# Design review: a nanobody against a KTSC domain-containing protein

The site on this KTSC domain-containing protein from Veillonellaceae poses a problem of mixed chemistry. Its strands and loops scatter small hydrophobic side chains among threonines, glycines and acidic residues, so a binder must cover nonpolar surface without leaving buried polar groups unpaired.

Target sequence: MHLISVESSNVECIGYEDGVIEVHFNNGYVYQYTGTTSSLFDEFLNSESKGRFVHQRLKDNFPTIRIE

Starting nanobody (VHH): QVQLVESGGGSVQAGGSLRLSCAASGRTDSIYFMAWFRQAPGKERENVAVINWGDGSAYYAESVKGRFTISRDNAKNTVYLQMNSLKPEDTAVYYCAAYALSRRGGRYRLLDGYWGQGTQVTVSS

Predicted complex (target, then binder):
Amino acid sequence: MHLISVESSNVECIGYEDGVIEVHFNNGYVYQYTGTTSSLFDEFLNSESKGRFVHQRLKDNFPTIRIE
Amino acid sequence: QVQLVESGGGSVQAGGSLRLSCAASGRTDSIYFMAWFRQAPGKERENVAVINWGDGSAYYAESVKGRFTISRDNAKNTVYLQMNSLKPEDTAVYYCAAYALSRRGGRYRLLDGYWGQGTQVTVSS
């Protein structure tokens, strides 16, 4: 998965591959959201707040797993 | 390992319906989610629907919400995609896929080996 660095107080980098969005947080936690689309990822990339986008658009709307 | 076999594609008139099937065999206990993807000529492969294998929760792309329904029959290890109100824009090769947990990394992965043949759906106006 190709990861893109972002400017955010909470998020270090984000990526997308084959219906999976992956989010790397600055505290070292990594989450995957399945069932997503490339167009949703484009919205995420262009969002003003990566942390707010995760909370409002990803967390409750897609199957989620924390990776260690 | 897991094998997935798609079937049910064909040609229909706009407004028609088709039902795709995907039979899973082999080591299906590693499957967490099943998905349908599609790819039209000259376009990127897009996720169409995902179903949670355990609880049956379904998730859909905006382009198909209200028209397509993903479902499962766990006794047969089979997922279905019921496609109603078909449009010419739905013309594509449809692929069944599984999200499984990688033993090495503990990370969910779409299984790449299932992008092989797919099943053709053609919707004429």

All structures and binding outcomes here are computed predictions rather than measurements. Numbering runs sequentially along each chain, not by an antibody scheme. Each variant is built on the incumbent, the best design so far, and compared with it.

## 1. Y32H/Y99W/L111N

These substitutions replace Tyr32 in CDR1 and Tyr99 and Leu111 in CDR3. The starting nanobody has no reliably modelled pose, so their contacts are unknown. The triple mutation compromises predicted affinity. The variant also lacks a dependable pose, leaving the loss unexplained.

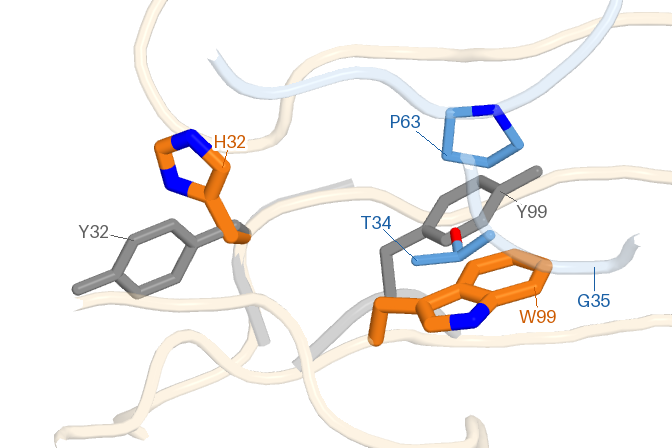
Y99W and Y32H are superposed near target Thr34, Gly35 and Pro63, with old side chains gray, new ones orange and target residues blue. Only one of the repeated predictions is pictured each time, with dashes for its possible hydrogen bonds; the discussion ignores those that don't recur across predictions.

## 2. Y59A/Y99L

Binder Tyr59 in CDR2 and Tyr99, neither with known partners, lose their rings. The mutant should bind less avidly than the incumbent. Its placement remains uncertain, so no contact accounts for the result.

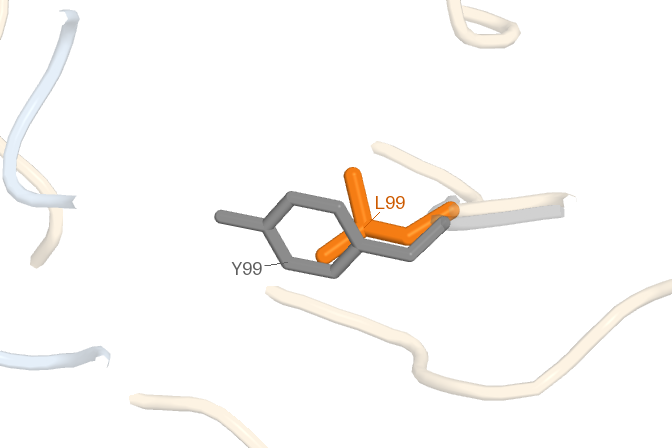
Y99L is shown in superposition, with no target residue near enough to draw.

## 3. G106E/Y108E

Glutamates replace CDR3 residues Gly106 and Tyr108, whose contacts are likewise undefined. In predicted binding, this variant is impaired. Added negative charge may suit an acidic target poorly, but there is no trustworthy pose to confirm that.

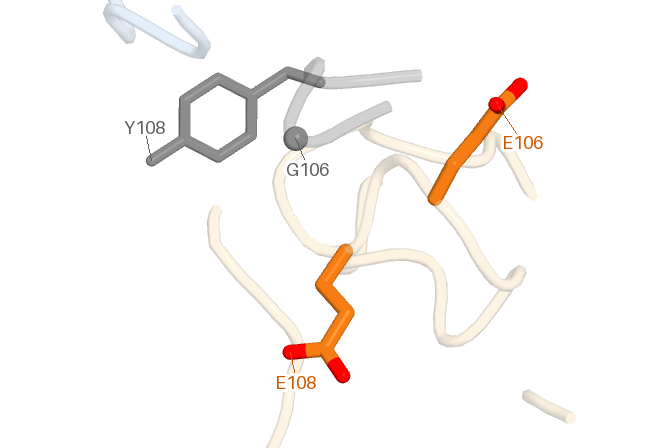
Y108E and G106E are shown in superposition, with no target residue within drawing range.

## 4. F33V/Y99W

Still on the unplaced starting design, CDR1 Phe33 shrinks to valine and Tyr99 grows to tryptophan. For binding, the pair is predicted to be beneficial, and it becomes the incumbent.

A defined interface emerges. Binder Val33 rests against target Thr34 and Pro63. Binder Trp99 hydrogen-bonds to the backbone of target Asp18 and covers Gly19, Val20, Thr34 and Gly35. Glycines leave backbone exposed, which plausibly suits a broad, flat indole. Neither substitution earns sole credit, and Trp99 was not sufficient in variant 1.

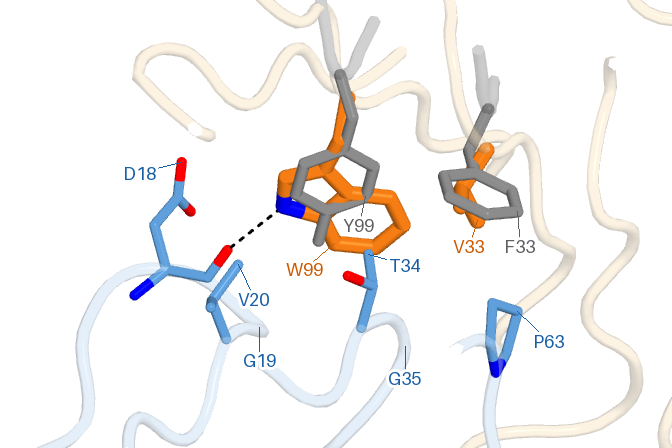
Y99W and F33V are shown with target Asp18, Gly19, Val20, Thr34, Gly35 and Pro63.

## 5. Y59M/G113K

Binder Tyr59 lies along the target loop from Asp60 to Pro63, while CDR3 Gly113 grazes target Asp18. With methionine and lysine in place, the binder is predicted to fall far short of the incumbent. The pose becomes unreliable, perhaps because methionine lacks a flat face for the loop or because lysine crowds the interface.

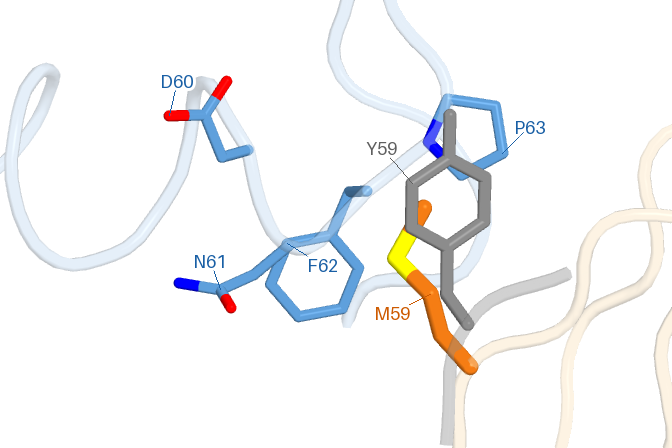
Y59M is shown beside target Asp60, Asn61, Phe62 and Pro63.

## 6. Y59L/W99K

Leucine replaces binder Tyr59 on the same target loop, and lysine replaces Trp99 over target Gly19 and Gly35. The double mutation severely compromises predicted affinity. No credible docking remains, consistent with the removal of two aromatic packing surfaces.

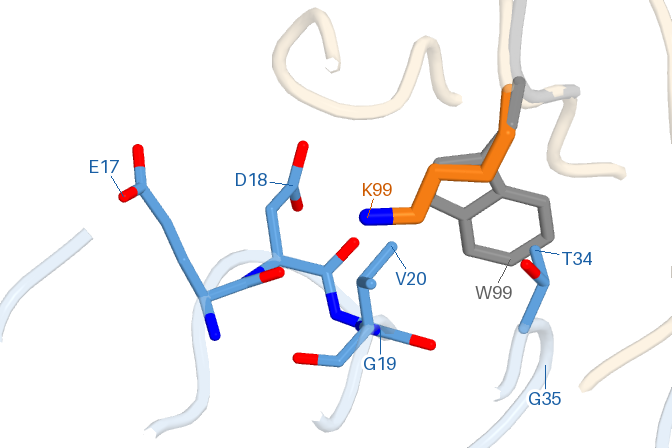
W99K is overlaid on the earlier pose, with target Glu17, Asp18, Gly19, Val20, Thr34 and Gly35.

## 7. V33Y/W99Y

Tyrosines replace binder Val33, which touches target Thr34 and Pro63, and Trp99, which bonds to the target's Asp18 backbone. The mutant should bind far less avidly than the incumbent. It has no settled pose. The pair nearly recreates the starting residues, suggesting too much bulk at binder position 33, too little reach at 99, or both.

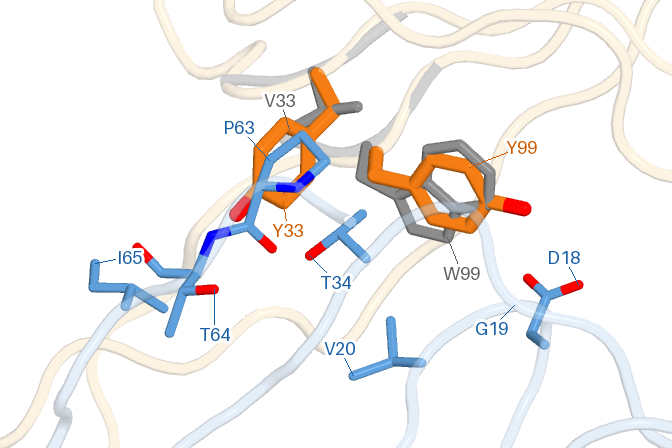
W99Y and V33Y are overlaid on the earlier pose, with target Asp18, Gly19, Val20, Thr34, Pro63, Thr64 and Ile65.

## 8. Y59R/G113L

Arginine replaces binder Tyr59 against the target's Asp60 loop, and leucine replaces Gly113 beside target Asp18. Modelled binding is impaired. The variant cannot be placed with confidence, and either lost ring packing or added bulk at binder position 113 could be responsible.

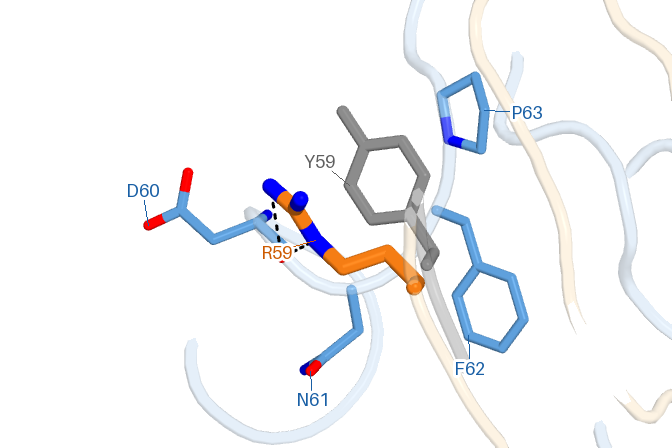
Y59R is shown with target Asp60, Asn61, Phe62 and Pro63.

## 9. Y32F/Y59H

Binder Tyr32, which hydrogen-bonds to the target's Thr64 backbone and touches Ile65, loses its hydroxyl. Binder Tyr59, on the target's Asp60 loop, becomes histidine. The pair is predicted to be strongly detrimental to binding. The pose is no longer defined, possibly reflecting the missing hydrogen bond or the smaller, more polar ring.

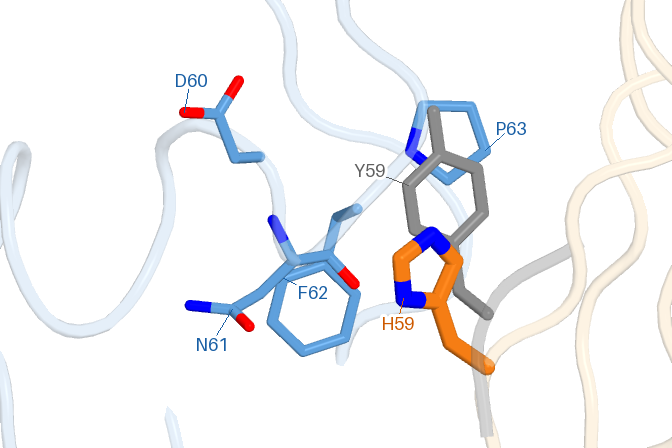
Y59H is shown against target Asp60, Asn61, Phe62 and Pro63.

## 10. Y32F/W99N/Y108T

Binder Tyr32 and Trp99 both bond to target backbone, while Tyr108 only brushes target Ile65 and Ile67. With all three replaced, the binder is expected to underperform the incumbent badly. No reliable pose results. Losing the indole's broad coverage is a likely contributor, though it is not tested alone.

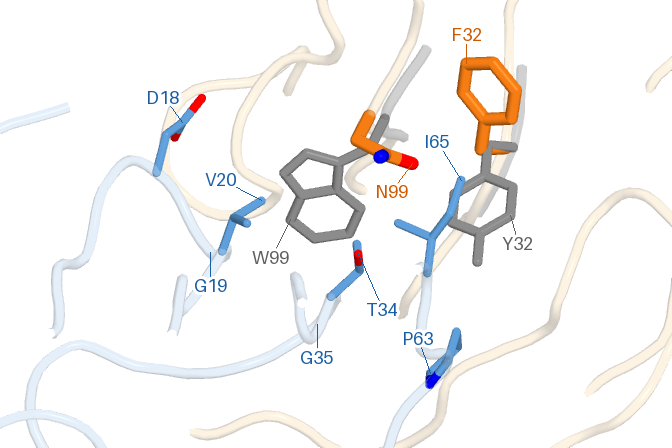
W99N and Y32F are overlaid on the earlier pose, with target Asp18, Gly19, Val20, Thr34, Gly35, Pro63 and Ile65.

## 11. V33S/Y59R/L110S

Binder Val33 and Tyr59 share target Pro63. CDR3 Leu110 contacts target Gln32 and Thr34, and its backbone hydrogen-bonds to that glutamine. The triple mutation roughly spares predicted affinity, and the incumbent stays.

Binder Ser33 keeps target Pro63 and hydrogen-bonds to Thr34. Binder Arg59 packs only against target Asn61, and Ser110 skims target Gln32 and Ile67. The backbone bond to Gln32 passes to binder Leu111, and binder Tyr32 gains packing with target Pro63 and Thr64. Meanwhile, binder Leu101 leaves target Ile65, and binder Arg107 loses its salt bridge to target Glu68. Gains and losses seem to cancel.

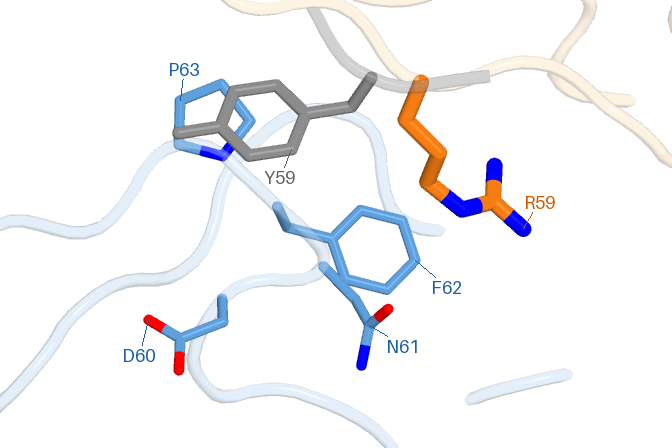
Y59R is shown alongside target Asp60, Asn61, Phe62 and Pro63.

## 12. L110N/G113A

Asparagine replaces binder Leu110 at target Gln32 and Thr34, and alanine replaces Gly113 near target Asp18. The mutant should bind more avidly than the incumbent, and both substitutions carry forward.

Binder Asn110 makes no persistent contact, and Ala113 still only grazes target Asp18. Binder Tyr32 loses its bond to target Thr64, and Leu101 its packing against target Ile65. The contacts do not explain the gain, though a change in CDR3 conformational preference might.

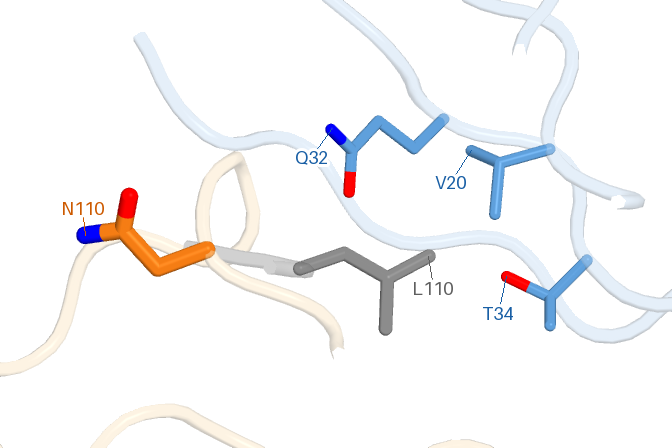
L110N is shown with target Val20, Gln32 and Thr34.

## 13. Y32H/N52D/L111N

Binder Tyr32 touches target Ile65, CDR2 Asn52 touches target Pro63, and Leu111 touches target Val20. In predicted binding, the variant is greatly improved, and it becomes the incumbent.

Binder Asn111 retains target Val20 and adds hydrogen bonds to Gln32 and Thr34. Binder His32 moves to target Thr34, Asp52 stays on target Pro63, and Leu101 regains target Ile65. An amide pairing with polar strand residues is a plausible cause, although it is not isolated. The incumbent now contains every substitution from variant 1, suggesting that their value depends on the surrounding sequence.

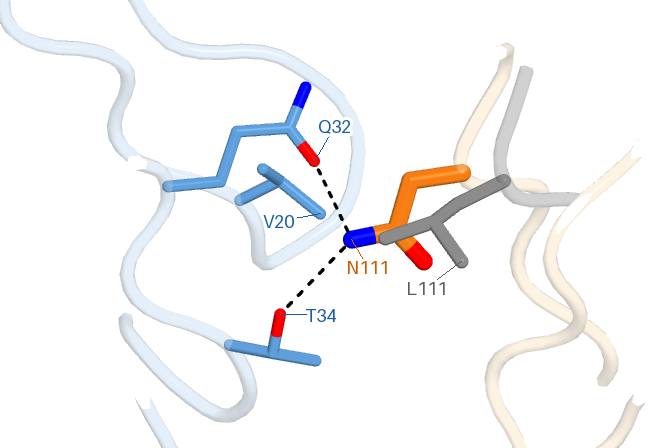
L111N is shown with target Val20, Gln32 and Thr34.

## 14. Y59F/N111T

Binder Tyr59, on the target's Asp60 loop, loses its hydroxyl, and threonine replaces Asn111, the partner of target Gln32 and Thr34. For binding, the pair is computed to be highly detrimental.

Binder Phe59 preserves the loop packing, and Thr111 keeps target Val20 and Gln32. Target Thr34, however, loses both that hydrogen bond and its contact with binder His32. Threonine may be too short to bridge both polar partners, though the tyrosine hydroxyl could also matter.

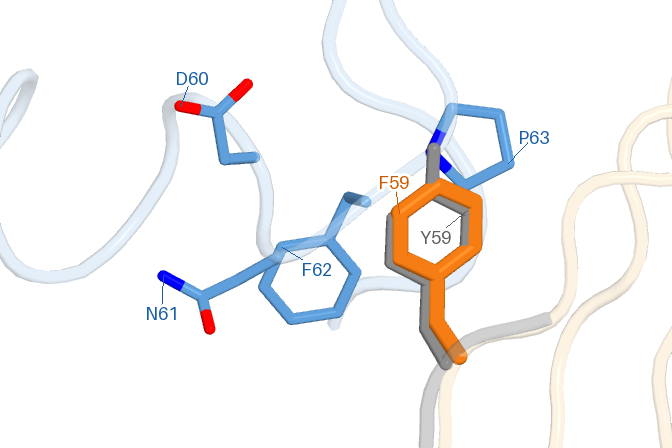
Y59F is shown beside target Asp60, Asn61, Phe62 and Pro63.

## 15. V33S/L101V/R109K

Binder Val33 sits on target Thr34 and Pro63. In CDR3, Leu101 meets target Ile65, while Arg109 has no lasting partner. The triple mutation sharply compromises predicted affinity.

Binder Val101 no longer reaches target Ile65, although His32 picks it up, and Lys109 brushes target Ile67. Binder Ser33 keeps target Pro63 and bonds to Thr34, which loses its bond to binder Asn111. Serine was tolerated in variant 11, before Asn111 was present, so competition for Thr34 is one possible cause and the shortened residue 101 another.

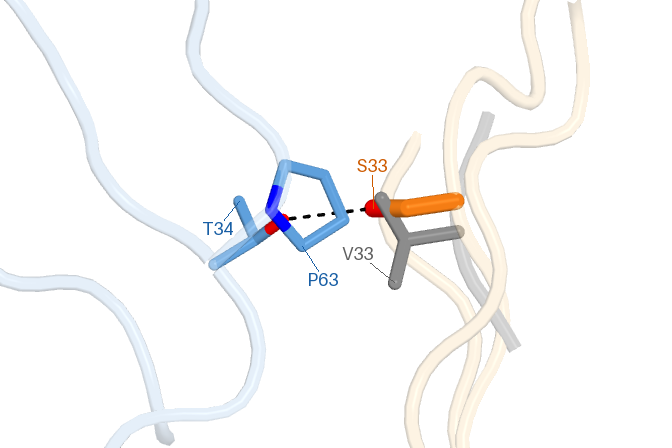
V33S is shown with target Thr34 and Pro63.

## 16. V33Y/W99Y

Tyrosines again replace binder Val33, on target Thr34 and Pro63, and Trp99, over target Gly19, Thr34 and Gly35. The mutant should bind much less avidly than the incumbent. As in variant 7, the pose becomes uncertain, so the intervening substitutions apparently cannot compensate.

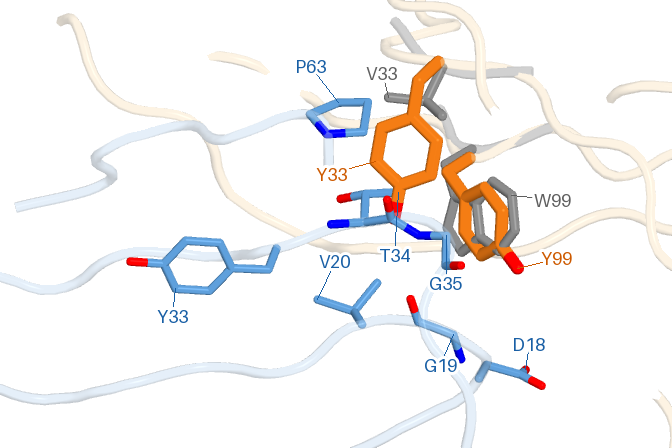
W99Y and V33Y are overlaid on the earlier pose, with target Asp18, Gly19, Val20, Tyr33, Thr34, Gly35 and Pro63.

## 17. V33L/L101I

Binder Val33, against target Thr34 and Pro63, gains a carbon, and Leu101, against target Ile65, changes its branching. With both substitutions in place, the binder is predicted to trail the incumbent by a wide margin.

Both residues keep their partners, but the pose shifts. Binder framework residue Phe37 moves from target Gly35 to Gly19, while Trp99 and Tyr108 gain target Val20 and Glu68, respectively. Binder His32 loses target Thr34, and Val50 loses target Pro63. Side-chain shape seems to matter here beyond hydrophobicity.

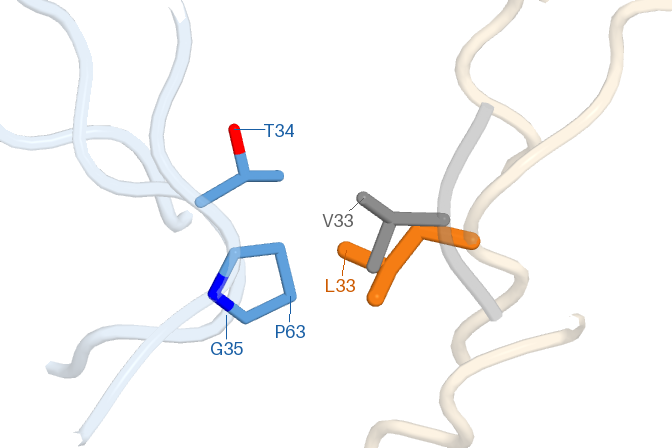
V33L is shown with target Thr34, Gly35 and Pro63.

## What the target asks of a binder

The best design is variant 13, carrying Y32H/F33V/N52D/Y99W/L110N/L111N/G113A. It has a confidently modelled interface and is predicted to bind far better than the start.

Final sequence: QVQLVESGGGSVQAGGSLRLSCAASGRTDSIHVMAWFRQAPGKERENVAVIDWGDGSAYYAESVKGRFTISRDNAKNTVYLQMNSLKPEDTAVYYCAAWALSRRGGRYRNNDAYWGQGTQVTVSS

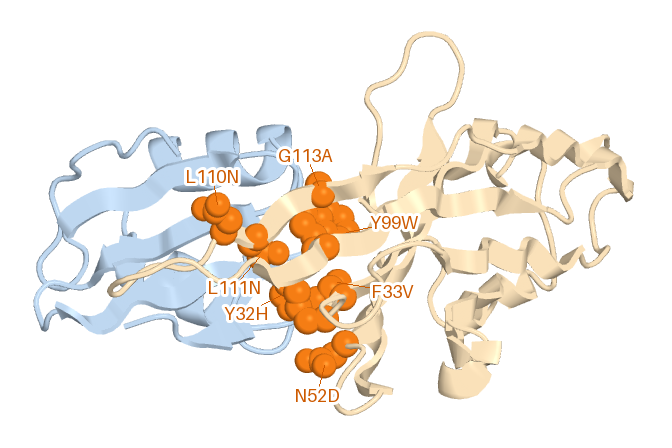
The whole final complex shows the target in pale blue and the binder in pale orange, with side chains that differ from the start as orange spheres.

The predictions favor tryptophan at binder position 99, covering target Gly19 and Gly35 and bonding to the Asp18 backbone, together with a compact valine at 33 against target Thr34 and Pro63. They also favor asparagine at 111 to bridge target Gln32 and Thr34, tyrosine at 59 along the target's Asp60 loop, and leucine at 101 on target Ile65.

Around this core, binder His32 meets target Thr34, Val50 and Asp52 meet target Pro63, and a small Ala113 meets target Asp18. Binder Arg107 pairs with target Glu68, and Tyr108 rests on target Ile67. Framework residues Phe37 and Asn47 cover target Gly35 and Thr37.

The predictions disfavor designs that replace Trp99, enlarge residue 33, put long side chains at 113 or introduce beta-branching at 101 or 111. Replacing Tyr59 is tolerated only in one variant, where other contacts rearrange. Because every substitution comes with others, these preferences are best read as properties of combinations.